Q: One arginine stands out where this designed binder meets its target: near the end of the binder's last helix, it reaches into a turn rich in backbone groups and acidic side chains. The target is ribonuclease VapC from an unclassified Candidatus Micrarchaeota, and the binder is a 90-residue minibinder.
Target sequence: MDYVDANIIIYAFLDEGAKSEACKRLLTDADLVTSSLSLDEVAYKLFKKVSPAFASTALKILLSSPRLAIVPFQHEHFSVFTELVESGIYPRDAVHAATALKSNCKFIYSEDGDFDRLSIPRKTPW
Starting binder sequence: MFDPDLILEGAARDLPPAAVAALRELAEAHEQGEDPEILARYLQAALDALDEYMEETRGRFRSEEDFEEERERLRLKIRIVLRHFGIPAA

Predicted structure:
Amino acid sequence: MDYVDANIIIYAFLDEGAKSEACKRLLTDADLVTSSLSLDEVAYKLFKKVSPAFASTALKILLSSPRLAIVPFQHEHFSVFTELVESGIYPRDAVHAATALKSNCKFIYSEDGDFDRLSIPRKTPW
Amino acid sequence: MFDPDLILEGAARDLPPAAVAALRELAEAHEQGEDPEILARYLQAALDALDEYMEETRGRFRSEEDFEEERERLRLKIRIVLRHFGIPAA
Repeated sequence: MDYVDANIIIYAFLDEGAKSEACKRLLTDADLVTSSLSLDEVAYKLFKKVSPAFASTALKILLSSPRLAIVPFQHEHFSVFTELVESGIYPRDAVHAATALKSNCKFIYSEDGDFDRLSIPRKTPW
Repeated sequence: MFDPDLILEGAARDLPPAAVAALRELAEAHEQGEDPEILARYLQAALDALDEYMEETRGRFRSEEDFEEERERLRLKIRIVLRHFGIPAA
């Protein structure tokens, strides 16, 4: 399974072109993991950019997907999270990183090069 | 996963009813393989309905900047709908 960050999900809902199509295809076809924090980030962006109703619709779509595992941040993540923060990773990124590591993800789908500091390789769907 | 009917329902909640009706006609015409000129007429009808709504509500805005920001936000909703139905935007 692979980890997907919030920006990949946002591209699938908002953007146009080959990048957005690749993100939609990834979310439709792959078995993915994300953090509950990603849903907050997606909802915030769509709420501001489009509307509360559209943000709610997007959340319902994501929550109904059988191929997207949404992992709550729990006790089991905190030791890894604490180590990542100590190493200098921003806490928000450390939530995503700890979730990916504890879920045994092979890749992180993200445009954010800050994830390149992790042992998990980063790639984009495009 | 990206059901275009759900997307339309979510994006269209605060669009004018005439714009929503035109977008549904556009989506149906596109599915039937209608000529691009016909699709352009339905799209223009949706945009005209939006423009009429914006002019009817102009008095609610404190500035031209606020008016244009709302107009662009509603136009974004139309683009999102077209995108998820697979209709090329002009």
What does that arginine do?

A: It is Arg83 of the binder. In the starting model it hydrogen-bonds to the target's Asp15 backbone and to Ser20, and pairs its charge with the target's Glu21, though the target's Lys24, also positive, lies close. Around it, the binder's Met1, Phe2, Ile7 and Ile80 cover a greasy patch that includes the target's Phe13, Leu27, Phe54 and Ile61. Structures and binding changes alike are computer predictions; no measurement has confirmed them.

Q: Start with helix 1 of the binder. Leu6 only grazes the target's Thr57 and Ile61. Identify the impact of Leu6→Glu on the predicted binding strength.

A: Predicted binding strength decreases, by a large margin, so the baseline stays as it is. The model no longer places the binder reliably, so there are no new contacts to read. Leu6 touches so little that its contacts don't explain a loss this big.

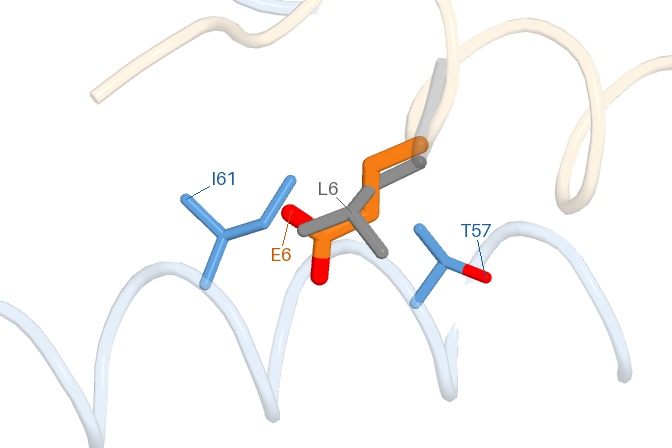
Close-up of Leu6→Glu on the binder, with the old side chain in gray, the new one in orange, and the target's Thr57 and Ile61 in blue. In every panel, a dashed line is a polar contact in that particular model; a bond that most other predictions lack is treated as absent in the text.

Q: Next round, helix 4. Leu82 has no steady contact with the target. If Leu82→Arg were made, would you call the result a stronger or weaker binder?

A: Stronger, and by a large predicted margin; this becomes the baseline. Arg82 forms a salt bridge with the target's Glu16, and neighboring Arg83 adds a hydrogen bond to the Ala12 backbone. The likely reason is simple: a positive charge now faces a negative one.

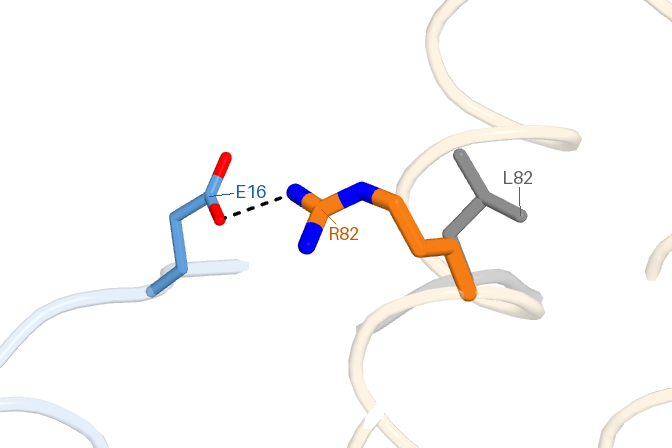
Close-up of Leu82→Arg on the binder, with the target's Glu16.

Q: Now two substitutions together. Ala11, in helix 1, sits against the target's Phe54, and Arg13, in the loop that follows, lies along Ala53. Does Ala11→Glu with Arg13→Ile strengthen the predicted hold on the target?

A: No, binding is expected to get much weaker, and the baseline is kept. No dependable placement comes out of the model. Glutamate is larger than alanine and charged, which probably suits Phe54 poorly, but the pair can't be separated here.

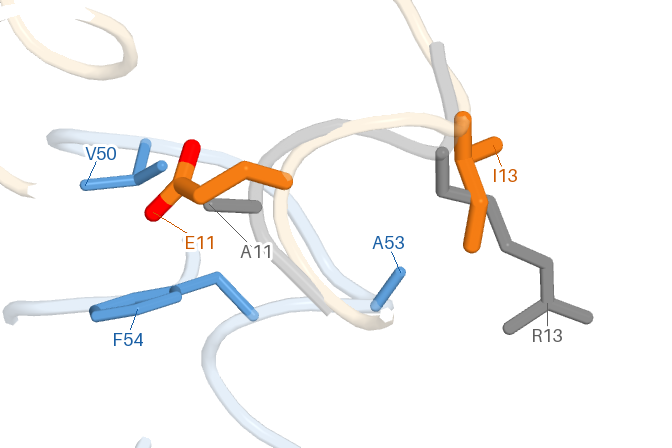
Close-up of Ala11→Glu and Arg13→Ile on the binder, with the target's Val50, Ala53 and Phe54.

Q: I would like to ask whether Phe2→Met plus Arg73→Tyr is bad news for predicted binding. Phe2, in the binder's opening loop, covers the target's Ala12, Phe13, Lys24 and Leu27; Arg73, in helix 4, hydrogen-bonds to the Val50 backbone.

A: Yes, it's bad news: a large predicted loss, and the baseline doesn't move. The new side chains can't be positioned with any certainty. Methionine is still greasy but lacks the aromatic ring, which may matter beside Phe13; how much Arg73→Tyr contributes is unknown.

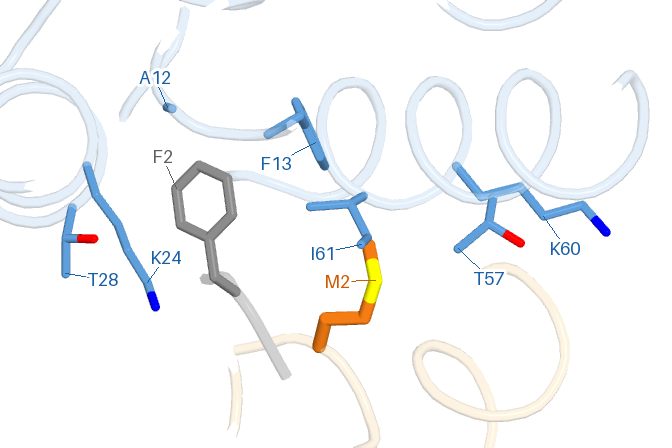
Close-up of Phe2→Met on the binder, laid onto the earlier design's pose, with the target's Ala12, Phe13, Lys24, Thr28, Thr57, Lys60 and Ile61.

Q: Back to helix 1, where Leu6 still only grazes Thr57 and Ile61, while Ile7 nestles among the target's Phe13, Phe54 and Ile61. Identify the impact of Leu6→Pro with Ile7→Ser on predicted binding strength.

A: It decreases, again by a lot, and the baseline holds. The modelled complex is too uncertain to give contacts. Serine is small and polar, so it probably fills that greasy spot badly, though the proline beside it could be at fault too.

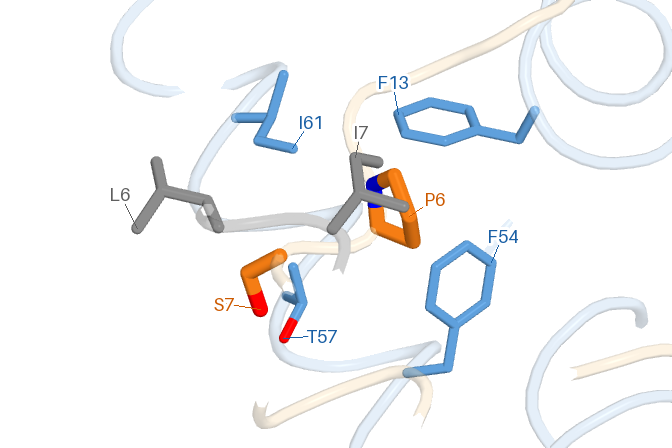
Close-up of Leu6→Pro and Ile7→Ser on the binder, laid onto the earlier design's pose, with the target's Phe13, Phe54, Thr57 and Ile61.

Q: If Leu6→Tyr and Leu76→Asn were made, would you call the result a stronger or weaker binder? Leu6 has the same slight contacts, and Leu76, in helix 4, rests on the target's Lys49.

A: Neither; it is predicted to be comparable, so the baseline stays. Tyr6 settles against Thr57 and Ile61, and Asn76 hydrogen-bonds to the Lys49 backbone. Arg73 gains contact with Lys49, and Arg79 a hydrogen bond to the Leu14 backbone. But Ile7 loses Phe13 and Phe54, and Ile80 loses Leu14. The gains and losses plausibly cancel.

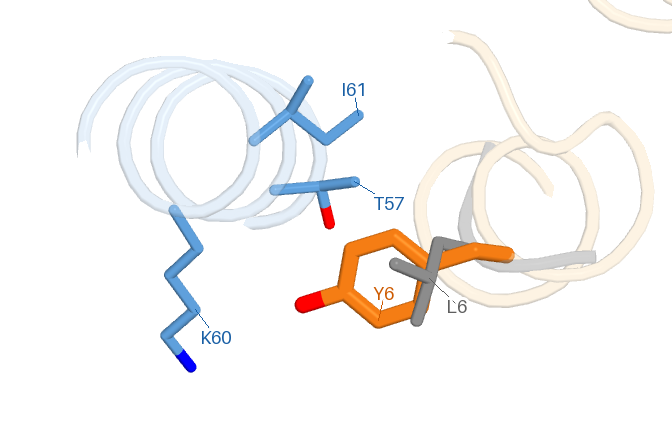
Close-up of Leu6→Tyr on the binder, with the target's Thr57, Lys60 and Ile61.

Q: His84, at the end of helix 4, hydrogen-bonds to the target's Phe13 backbone and to Lys24, and also lies against Lys24. Does His84→Leu strengthen the predicted hold?

A: No, binding is predicted to get much weaker, and the baseline remains. The model can't settle on a pose. Leucine offers neither a ring nor a hydrogen bond, a likely reason for the loss, and here there is no second substitution to share the blame.

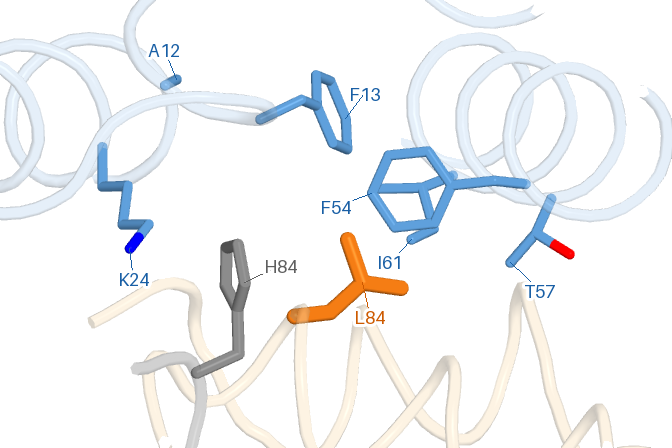
Close-up of His84→Leu on the binder, with the target's Ala12, Phe13, Lys24, Phe54, Thr57 and Ile61.

Q: I would like to ask whether Arg82→Tyr is bad news for predicted binding, given that Arg82 now holds the salt bridge with Glu16.

A: Yes, bad news, and a large predicted drop; Arg82 stays in the baseline. Where Tyr82 would sit is unclear. Tyrosine carries no positive charge to answer Glu16, which probably accounts for much of the loss.

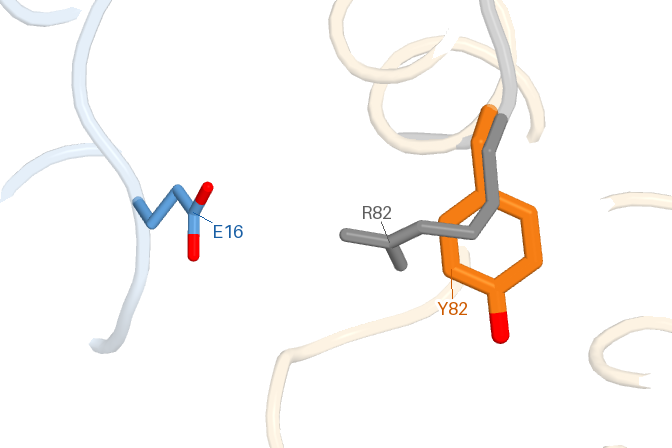
Close-up of Arg82→Tyr on the binder, with the target's Glu16.

Q: Asp66 is in helix 4 but has no steady contact with the target. Identify the impact of Asp66→Glu on predicted binding strength.

A: Binding strength is predicted to be unaffected, and the baseline is unchanged. Glu66 doesn't reach the target either. The charge is the same and the site lies off the interface, so little change is what one would expect.

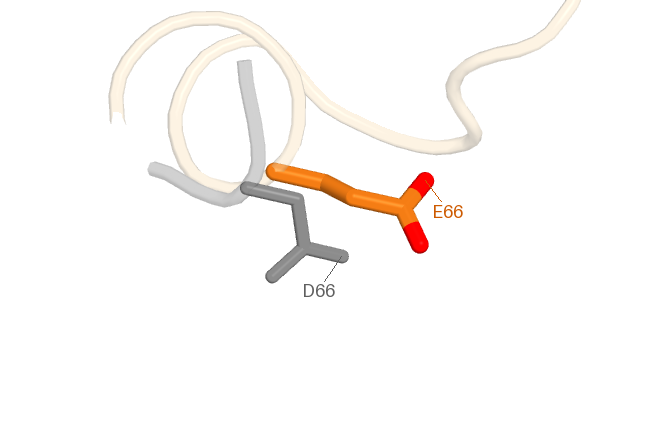
Close-up of Asp66→Glu on the binder, where no target residue is close enough to be drawn.

Q: Arg13 lies against the target's Ala53. If Arg13→Gln were made alone, would you call the result a stronger or weaker binder?

A: Neither; the prediction is about level, and the baseline keeps Arg13. Gln13 rests on Ala53 just as the arginine does. That contact apparently doesn't depend on a charge.

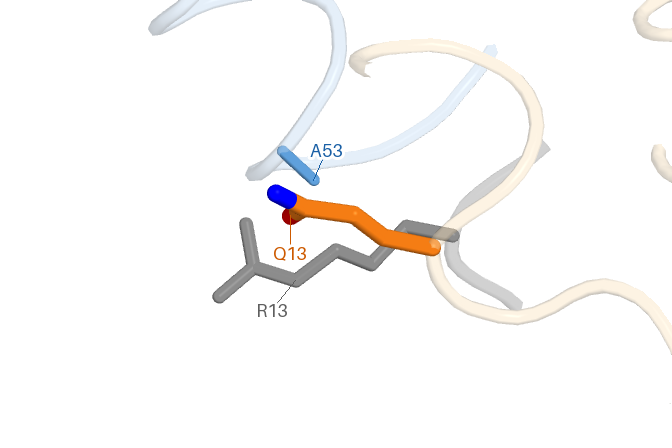
Close-up of Arg13→Gln on the binder, with the target's Ala53.

Q: This round has four substitutions: Leu6→Arg, Asp14→Asn, Ile80→Tyr and His84→Asn. Leu6 grazes Thr57 and Ile61, Asp14 brushes Ser51, Ile80 packs among Leu14, Val50 and Phe54, and His84 has its hydrogen bonds to Lys24 and the Phe13 backbone. Does the set strengthen predicted binding?

A: No, binding is expected to get far weaker, so none of the four is carried forward. The model gives no trustworthy contacts. Tyrosine is bulkier than isoleucine and may crowd the spot Ile80 fills, but four changes at once leave the cause open.

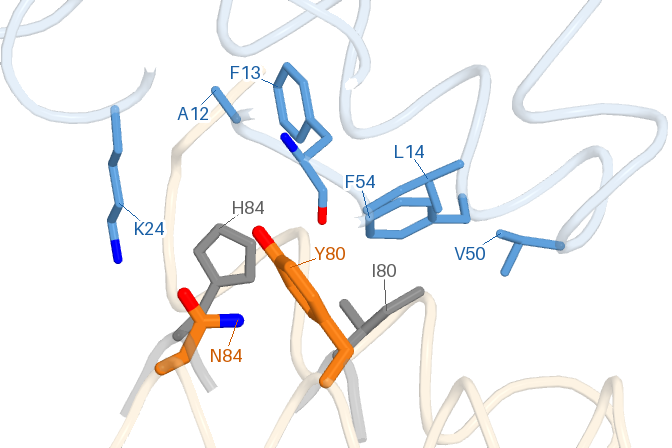
Close-up of Ile80→Tyr and His84→Asn on the binder, laid onto the earlier design's pose, with the target's Ala12, Phe13, Leu14, Lys24, Val50 and Phe54.

Q: I would like to ask whether Ile7→Leu with Arg82→Leu is bad news for predicted binding. Ile7 touches Phe13, Phe54 and Ile61, and Arg82 pairs with Glu16.

A: Yes, bad news, with another large predicted loss and no change of baseline. The complex is again poorly defined. Arg82→Leu simply undoes the earlier gain, so losing the charge opposite Glu16 is a likely cause; what Leu7 does remains hidden.

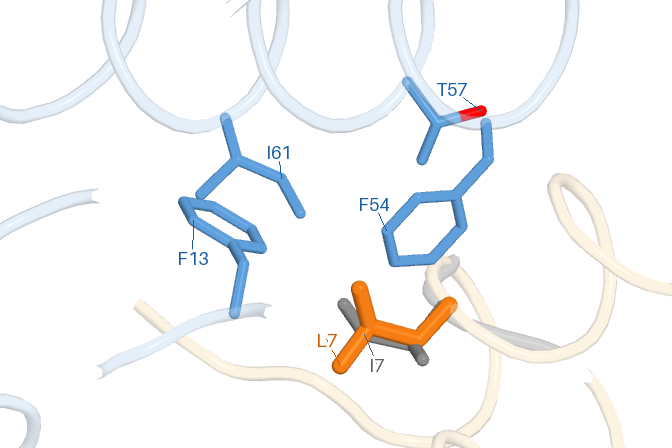
Close-up of Ile7→Leu on the binder, with the target's Phe13, Phe54, Thr57 and Ile61.

Q: Identify the impact of Leu74→Asn with Leu76→Gln on predicted binding strength. Both are in helix 4; Leu74 has no steady target contact, and Leu76 sits on Lys49.

A: Binding strength is predicted to increase, plainly, and both substitutions join the baseline. Asn74 still makes no steady contact, while Gln76 shifts to Leu14. Arg73 now lies on Lys49 but gives up its hydrogen bond to the Val50 backbone. His84 gains packing on Phe13 but loses the bond to its backbone, and Ala11 leaves Phe54. This mixed picture doesn't explain the gain.

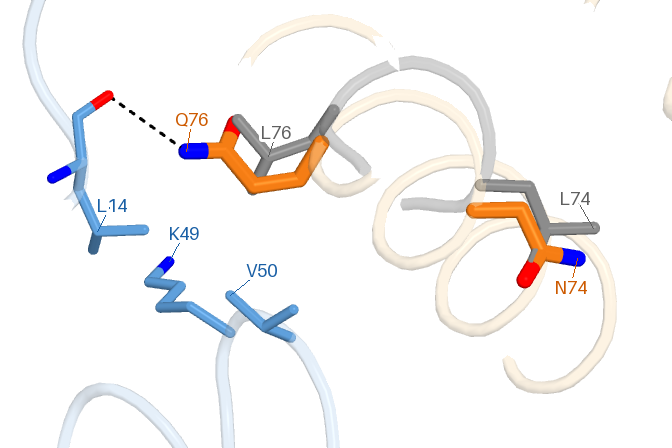
Close-up of Leu74→Asn and Leu76→Gln on the binder, with the target's Leu14, Lys49 and Val50.

Q: If Met1→Gln, Ile7→Leu, Gln76→Leu and His84→Gly were made, would you call the result a stronger or weaker binder? Met1 covers Leu27, Ile61, Leu62 and Ser65; Ile7 touches Phe13 and Phe54; Gln76 meets Leu14; His84 lies on Phe13 and Lys24.

A: Weaker, by a large predicted margin, and the baseline stands. Gln1 only skims Thr28, Ile61 and Ser65, and Gly84 touches nothing steadily. Leu7 keeps both phenylalanines, and Leu76 even reaches Leu14, Lys49 and Val50. Arg83 loses its bond to the Ala12 backbone. The thinner contact at positions 1 and 84 is the likelier reason, though the set can't be split.

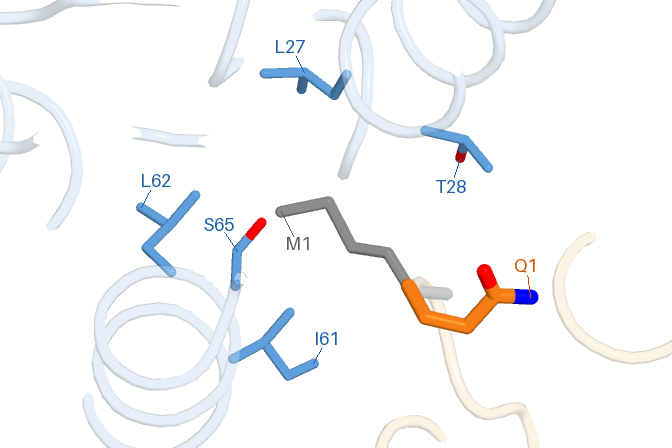
Close-up of Met1→Gln on the binder, with the target's Leu27, Thr28, Ile61, Leu62 and Ser65.

Q: Does combining Asp14→Glu, Gln76→Arg, Arg79→Leu and His84→Ile strengthen the predicted hold? Asp14 brushes Ala53, Gln76 meets Leu14, Arg79 in helix 4 brushes Glu16, and His84 lies on Phe13 and Lys24.

A: No, it is predicted to weaken binding greatly, and the baseline is retained. No contacts can be read with confidence. Arg79→Leu removes a positive charge near Glu16, which may hurt, but no single substitution can be blamed.

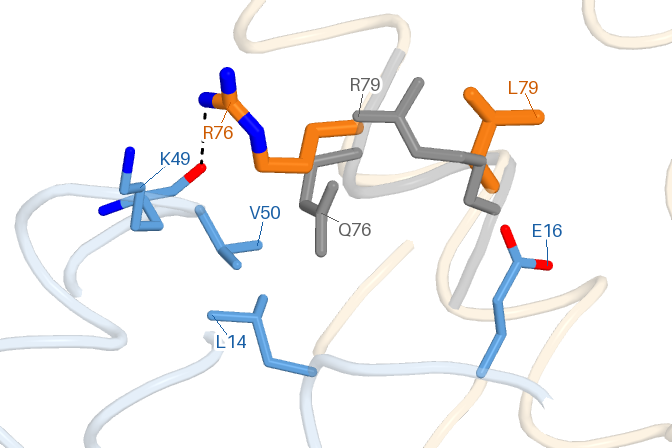
Close-up of Gln76→Arg and Arg79→Leu on the binder, with the target's Leu14, Glu16, Lys49 and Val50.

Q: I would like to ask whether Leu6→Glu, Asp66→Glu, Arg83→Lys and His84→Phe together are bad news for predicted binding. Leu6 grazes Thr57, and Asp66 touches nothing. Arg83 bonds to Ser20, to the backbones of Ala12, Asp15 and Ser20, and to Glu21 by charge, with Lys24 still near. His84 lies on Phe13 and Lys24.

A: No, it's good news: a plain predicted gain, and all four enter the baseline. Lys83 hydrogen-bonds to Ser20 and to the backbones of Ala12, Phe13 and Asp15, without the Glu21 salt bridge. Phe84 stays on Phe13 and Lys24, and Glu6 rests on Ile61. Ile7 regains Ile61, Arg79 forms a salt bridge with Glu16, and Phe2 loses Ala12. An aromatic ring beside Phe13 may help, but the gain belongs to the set.

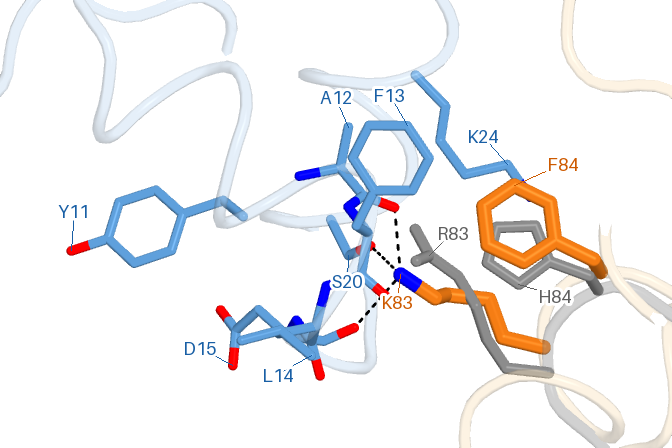
Close-up of Arg83→Lys and His84→Phe on the binder, with the target's Tyr11, Ala12, Phe13, Leu14, Asp15, Ser20 and Lys24.

Q: So which design ends up best?

A: This last one, predicted to bind far better than the starting design, with its interface modelled confidently.
Final binder sequence: MFDPDEILEGAARDLPPAAVAALRELAEAHEQGEDPEILARYLQAALDALDEYMEETRGRFRSEEEFEEERERNRQKIRIVRKFFGIPAA

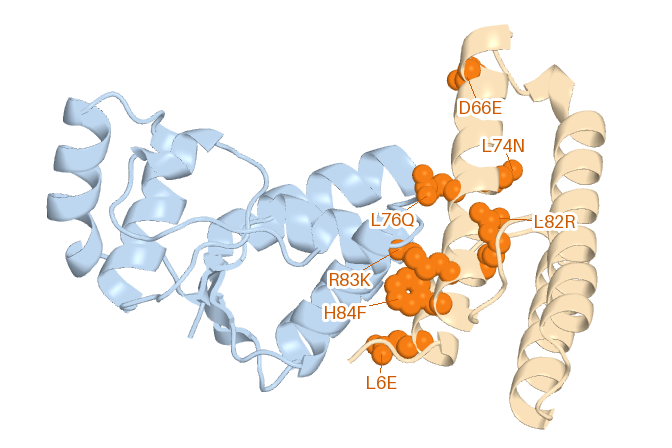
The whole final complex, with the target in pale blue, the binder in pale orange, and the side chains that differ from the start as orange spheres.

Q: What, then, does this target want from a binder?

A: The predictions favor a positive charge facing Glu16. Arginine at position 82 is the clearest case: it helps when introduced alone, and tyrosine in its place hurts. Arg79 may assist. At 83, a long positive side chain, arginine or lysine, suits the Ser20 side chain and the backbones around Ala12 to Asp15.

The greasy patch appears to want Met1, Phe2, Ile7 and Ile80, though every substitution tried there came with others. Position 84 favors a ring: histidine works, phenylalanine works within its set, and leucine alone fails. Avoid trading it for a plain greasy side chain, and be wary of asparagine or glycine, which appear only in losing sets.

Position 13 tolerates glutamine, and 66 tolerates glutamate. Position 76 accepts glutamine alongside Asn74. Position 6 stays unsettled: glutamate there is predicted to hurt the starting design, yet it belongs to the best one, so its effect seems to depend on the residues around it.